Nanobody design against a bacterial DUF4160 domain-containing protein

The nanobody covers a largely hydrophobic surface on a bacterial DUF4160 domain-containing protein, formed by a helical face, an isoleucine-rich strand and nearby loops bearing acidic residues.

Target sequence: MPKLFEYLGIIIMFYSNEHEPIHVHGKFQGMESKAELIIIDGKLVDILIKEVRGKRPLEPAKQKDFKEFVAAFSDQIIQRWIDYFVYHKSITCIHIEGRVKR

Starting nanobody sequence: EVQLVESGGGVVQPGGSLRLSCAASGFISSALVSYWYRQAAGIERELIASIIYTGKIRYADSVKGRFTISRDNSENTMYLQMNSLRAEDTGLYYCVKIYQNRARGGRVQKVWGQGTLVTVSS

The predicted pose of the binder on its target:
Amino acid sequence: MPKLFEYLGIIIMFYSNEHEPIHVHGKFQGMESKAELIIIDGKLVDILIKEVRGKRPLEPAKQKDFKEFVAAFSDQIIQRWIDYFVYHKSITCIHIEGRVKR
Amino acid sequence: EVQLVESGGGVVQPGGSLRLSCAASGFISSALVSYWYRQAAGIERELIASIIYTGKIRYADSVKGRFTISRDNSENTMYLQMNSLRAEDTGLYYCVKIYQNRARGGRVQKVWGQGTLVTVSS
């Protein structure tokens, strides 16, 4: 599955074959959480952090970093979802330097 | 459950025009992508025109400048205006919508109709 971003050591990627909701996984040092993105009328209305079956969730500080990143980059994540699953384009991982702003 | 019904196909001479319609059976407030694809005999499906949730439109090179995708303000009906039609445009045309289904926990669903036939022949 394609890696989308690397942010503060967290690898953010799709797992297309597992789920129908738009989601990304955040992986860090063997721990993993997922974020589901809810879009209504072209707007992000919610981000739901969920556990991944069989994986330890990200520790609180990293989970906060992950959720903040997903909120800040939600449009780019959704565009890459469309590019990958609808347009069948390949995805290049982007390494994000520094912290995203709220 | 949302259903899509395509209409507007038919037989037309080269250089002619057709307007395809795609009516949705219910309101879709969470559409992510709406697009047209076509299928000719023995050829893989081709995504020819799309509108994404931001309103951005994209066309395949094969139809750019000749086809125009649009939708009404309610987003229940999508259109494909096809101008300057050519023999190679002959095929079965499908509309597709990808949306988040709130009644199913936000799951992404893809729906499409049975298609409408476009035949371009002299």
């Amino acid at each position: 599955m394609p890696k989308l971003f690397e942010y503060l050591g967290i690898i953010i990627m799709f797992y297309s074959n597992e789920h129908e909701p738009i989601h990304v996984h955040g992986k860090f040092q063997g721990m993993e959480s997922k974020a589901e993105l809810i879009i209504i009328d072209g707007k992000l209305v919610d981000i739901l952090i969920k556990e991944v079956r069989g994986k330890r969730p990200l520790e609180p500080a990293k989970q906060k970093d992950f959720k903040e990143f997903v909120a800040a980059f939600s449009d780019q994540i959704i565009q890459r979802w469309i590019d990958y699953f609808v347009y069948h384009k390949s995805i290049t991982c982007i390494h994000i330097e520094g912290r995203v702003k709220r | 459950e949302v259903q899509l019904v395509e209409s507007g196909g038919g037989v037309v001479q080269p250089g002619g025009s057709l307007r395809l319609s795609c009516a949705a059976s219910g309101f879709i407030s969470s559409a992510l992508v709406s697009y047209w694809y076509r299928q000719a005999a023995g050829i893989e499906r081709e995504l020819i025109a799309s509108i994404i949730y931001t309103g951005k439109i994209r066309y395949a090179d094969s139809v750019k400048g000749r086809f125009t995708i649009s939708r009404d303000n309610s987003e229940n009906t999508m259109y494909l205006q096809m101008n300057s039609l050519r023999a190679e445009d002959t095929g079965l045309y499908y509309c597709v919508k990808i949306y988040q289904n709130r009644a199913r926990g936000g799951r992404v669903q893809k729906v499409w109709g049975q298609g409408t036939l476009v035949t371009v022949s002299s």

All structures and changes in binding are computed, not measured. Numbering runs sequentially along each chain, without an antibody scheme. Residues are the binder's unless assigned to the target. Each design is made from, and compared with, the working design, the best so far. Only improvements carry forward.

Owing to S to R at position 29, Q to M at 100 and V to L at 108, the complex is predicted to stay about as stable as before. In CDR3, L108 reaches target E18 and I22, but M100 loses the hydrogen bonds to the backbone of target L37 and I39. In CDR1, R29 loses a backbone bond to target D41. Gains and losses may cancel, and the starting design stays.

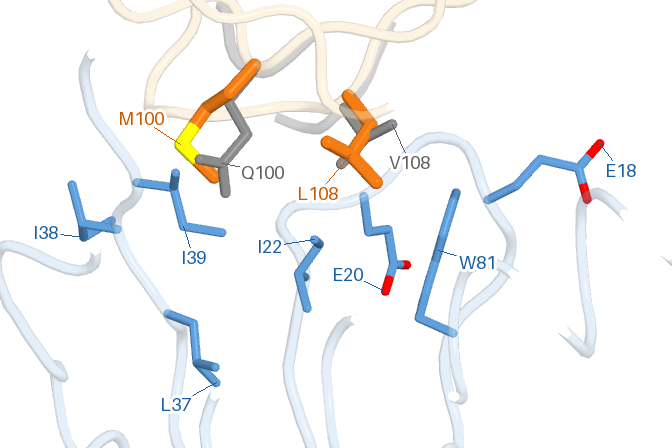
V to L at 108 and Q to M at 100 (old side chains gray, new orange) beside target E18, I22, L37 and I39 (blue). Each close-up shows one of several predicted models, with close polar atoms joined by dashes; only those that persist from model to model count as bonds in the text.

There is reason to expect that R to M at position 58 makes binding neither stronger nor weaker. This CDR2 residue still rests against target Y87 and no longer puts a positive charge near target K89, suggesting that the repulsion costs little. R58 stays.

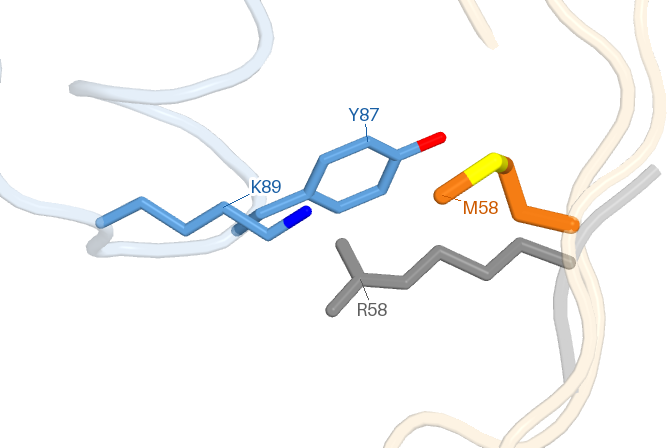
R to M at 58, with target Y87 and K89.

Taken together, I to A at position 52, I to V at 98 and R to E at 102 are predicted to disfavor binding. V98 and E102 keep their respective target partners, W81 and I40, but A52 only grazes target I82. Lost hydrophobic packing is a plausible cause, and the set is dropped.

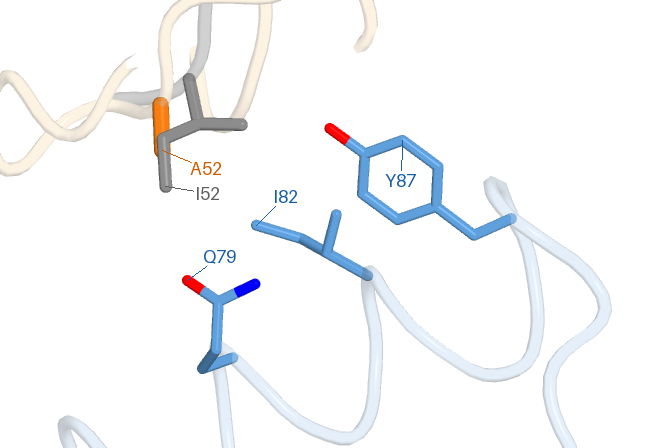
I to A at 52, with target Q79, I82 and Y87.

Owing to S to H at position 29, S to V at 50 and Y to V at 53, the modelled complex weakens greatly. No reliable binding arrangement emerges. In the working design, CDR2 residues S50 and Y53 hydrogen-bond to target Y87 and D75 respectively, which valine side chains cannot do.

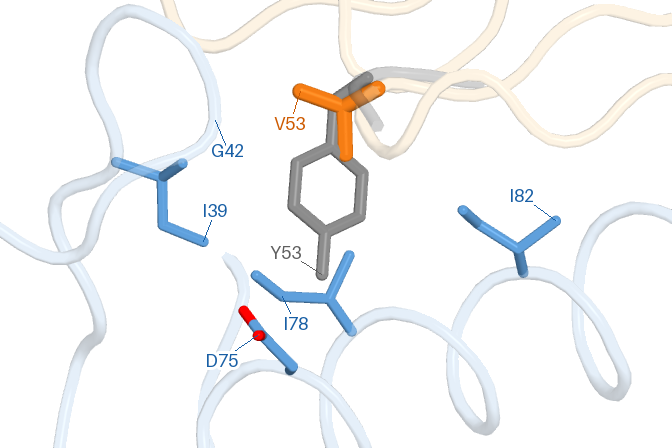
Y to V at 53, with target D75, I78 and I82.

There is reason to expect that L to W at position 32, S to D at 50 and V to L at 108 make binding weaker. The new contacts are uncertain. Tryptophan may crowd the space by target I22 and I39, and aspartate may bury a charge against target Y87.

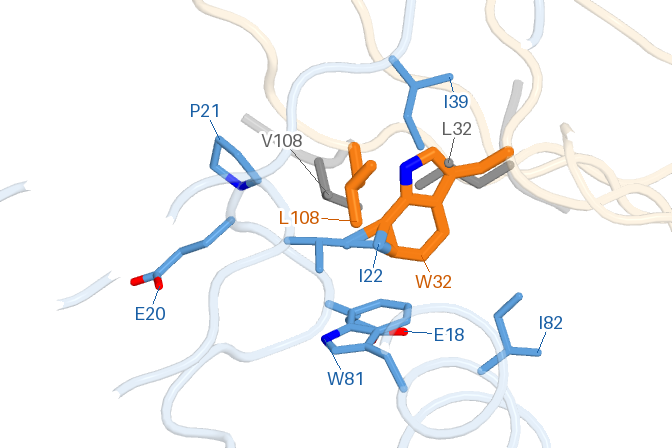
V to L at 108 and L to W at 32, with target I22, I39 and W81.

As a group, S to N at position 50, R to Y at 58 and G to E at 106 are predicted to disfavor binding strongly. The nanobody cannot be placed with confidence. S50 and R58 both meet target Y87, so reshaping them together may spoil that fit.

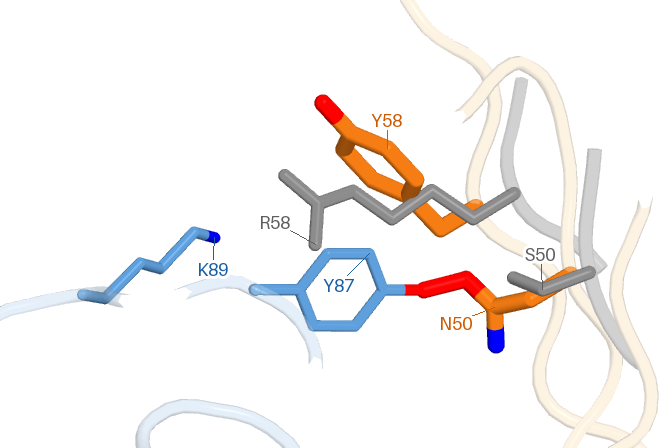
R to Y at 58 and S to N at 50, with target Y87 and K89.

Owing to L to V at position 32, R to A at 58 and V to L at 108, the complex is predicted to strengthen. V32 trades target I39 for W81 and I82, L108 adds target I22, and R107 now meets target H19. A58 largely releases target Y87, and V33 leaves target I82. A better hydrophobic fit may explain the gain, though no mutation is isolated. This becomes the working design.

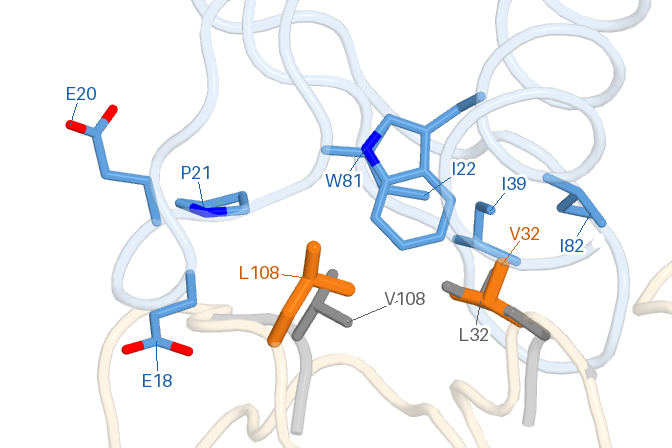
V to L at 108 and L to V at 32, with target I22, W81 and I82.

There is reason to expect that I to L at position 52, Y to M at 53 and G to V at 106 make binding much weaker. No dependable structure results. Methionine lacks the ring that lies on target I78 and the hydroxyl that bonds to target D75, which may contribute.

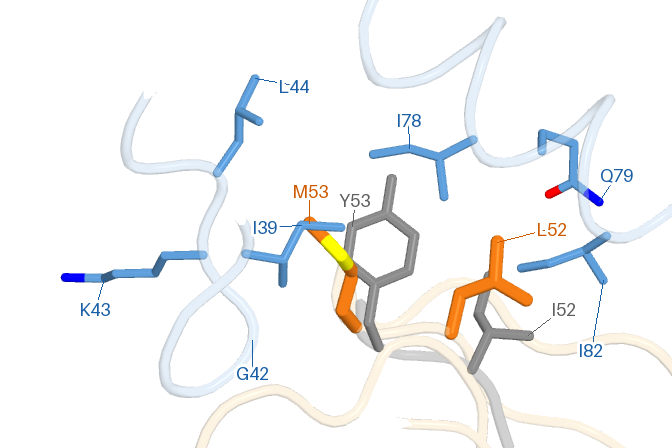
Y to M at 53 and I to L at 52, with target G42, I78 and I82.

Taken together, S to T at position 29, S to Y at 30 and Y to P at 53 appear in the model to disfavor binding strongly. Y30 gains target I40, but P53 keeps only target G42, and the backbone bonds to target D41 and E20 disappear. New packing elsewhere seemingly cannot compensate.

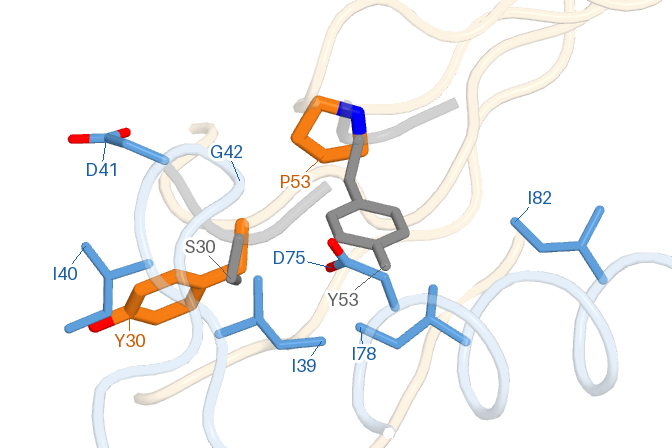
Y to P at 53 and S to Y at 30, with target I40, G42 and D75.

Owing to I to F at position 52, Q to I at 100 and R to G at 107, the predicted complex weakens greatly, with no trustworthy placement. Isoleucine cannot replace glutamine's hydrogen bonds to the target strand, glycine offers target H19 no side chain, and phenylalanine may crowd target I82. Any of these could matter.

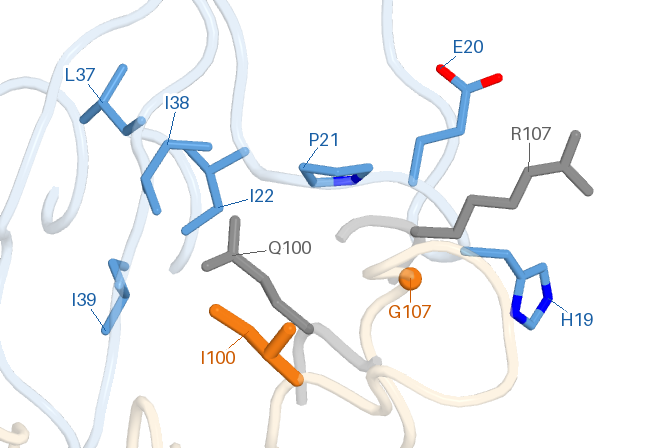
Q to I at 100 and R to G at 107, with target H19, L37 and I39.

There is reason to expect that S to R at position 30 makes binding stronger. Serine only brushes target I39, whereas arginine lies against target D41, where its positive charge plausibly suits the acidic loop. The gain comes although S29 loses its backbone bond to that aspartate and V32 leaves target W81. R30 joins the working design.

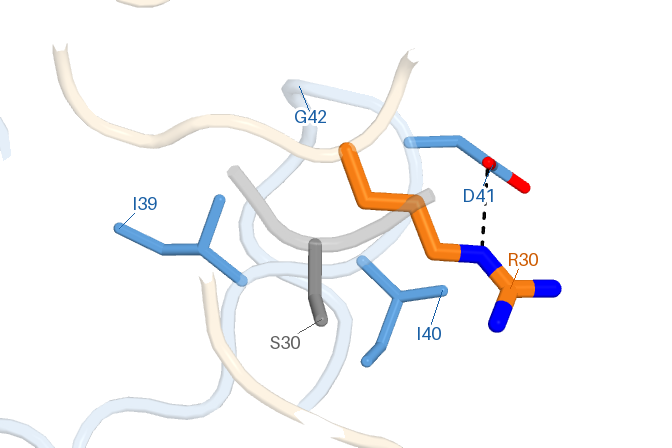
S to R at 30, with target I39 and D41.

Taken on its own, Y to P at position 53 is predicted to disfavor binding strongly, leaving no reliable arrangement. Tyrosine rests on target I39, G42 and I78 and bonds to target D75. Proline lacks that reach and may also distort CDR2.

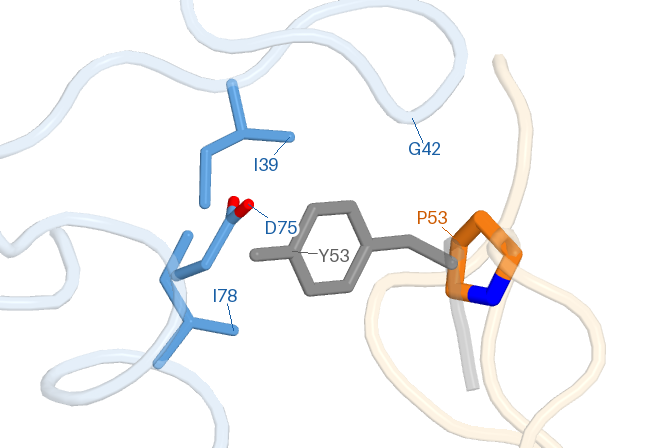
Y to P at 53, with target I39, G42, D75 and I78.

Owing to Y to L at position 35, A to R at 58 and L to V at 108, the modelled complex strengthens. L35 withdraws from target V86, which I98 now meets. R58 regains target Y87, while V108 gives up target N17 and I22. The two reversions hint that V32 drove the earlier three-mutation gain, without proving it. All three mutations enter the working design.

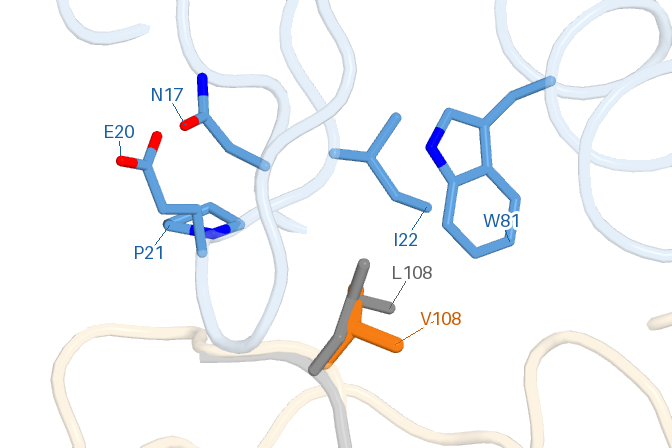
L to V at 108, with target N17, E20, I22 and W81.

There is reason to expect that S to R at position 29, R to A at 58 and G to S at 106 leave binding about the same. R29 and A58 only skim target D41 and Y87 respectively, while S106 settles against target I38, perhaps offsetting those losses. The working design stays.

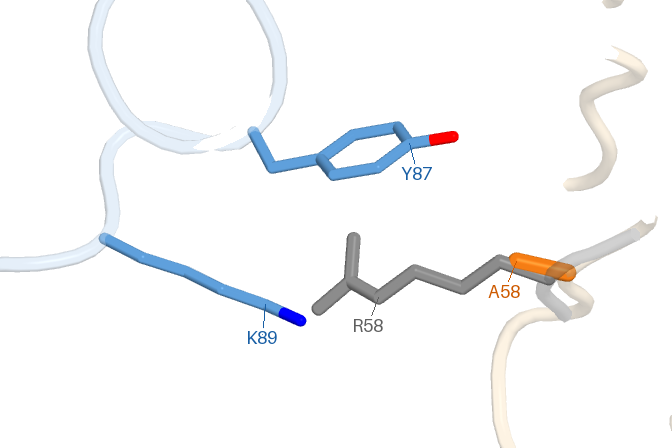
R to A at 58, with target Y87 and K89.

Together, S to I at position 29, R to K at 30 and R to Y at 107 are predicted to disfavor binding. I29 leaves target D41, Y107 shifts from target H19 to E20 and P21, and I98 loses target W81. K30 still touches target D41 but loses the hydrogen bond there and the packing on target G42, so charge alone may not replace arginine.

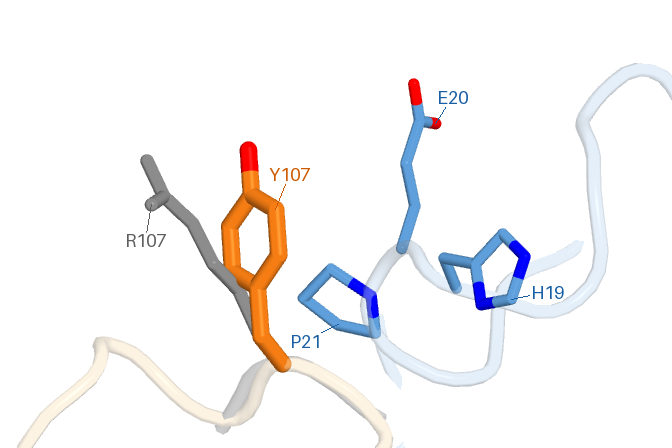
R to Y at 107, with target H19, E20 and P21.

Owing to Q to F at position 100, the computed complex weakens. The ring meets target I22, I39 and W81 but cannot hydrogen-bond to the backbone of target L37 and I39, and S29, R30 and V32 each lose packing. Hydrophobic bulk seems a poor exchange for glutamine's fit along the strand.

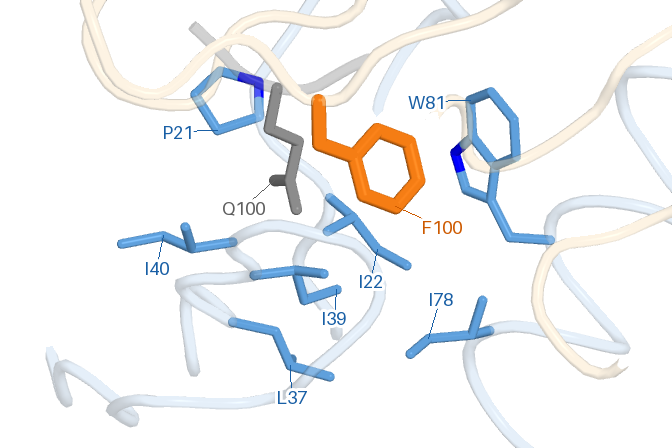
Q to F at 100, with target I22, L37, I39 and W81.

There is reason to expect that R to S at position 30, Y to D at 53 and V to Q at 108 make binding much weaker. All three new residues hydrogen-bond to the target backbone, and R58 gains a salt bridge to target D83. However, D53 abandons target I39, D75 and I78 and puts a negative charge beside target D41 just as R30 is removed, which probably outweighs those bonds.

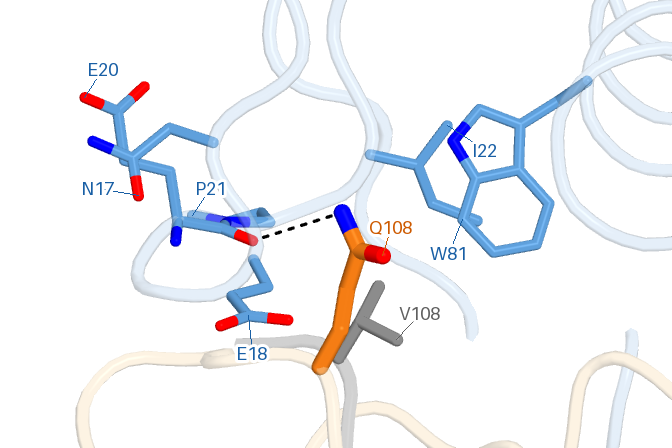
V to Q at 108, with target E20, I22 and W81.

The best design overall carries S to R at position 30, L to V at 32 and Y to L at 35. It is predicted to bind far better than the start, through a confidently modelled interface.

Final nanobody sequence: EVQLVESGGGVVQPGGSLRLSCAASGFISRAVVSLWYRQAAGIERELIASIIYTGKIRYADSVKGRFTISRDNSENTMYLQMNSLRAEDTGLYYCVKIYQNRARGGRVQKVWGQGTLVTVSS

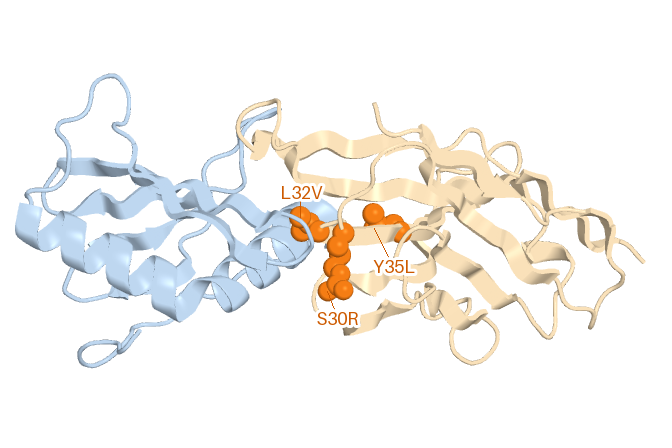
The final complex, with the target pale blue, the nanobody pale orange and the side chains that differ from the start as orange spheres.

The predictions favor tyrosine at 53, combining packing with a hydrogen bond to target D75, and arginine at 30 against target D41. They favor glutamine at 100 to bond with the strand's backbone, and modest aliphatic side chains at 32, 52, 98 and 108 over target P21, I22, W81 and I82. Serine at 50, bonded to target Y87, and leucine at 35 look preferable, though both were only changed in combinations. Position 58 is more tolerant. The predictions argue against proline at 53 and phenylalanine at 100 and, less directly, against other replacements at 50, 52 and 53, bulk at 32 and negative charge near target D41.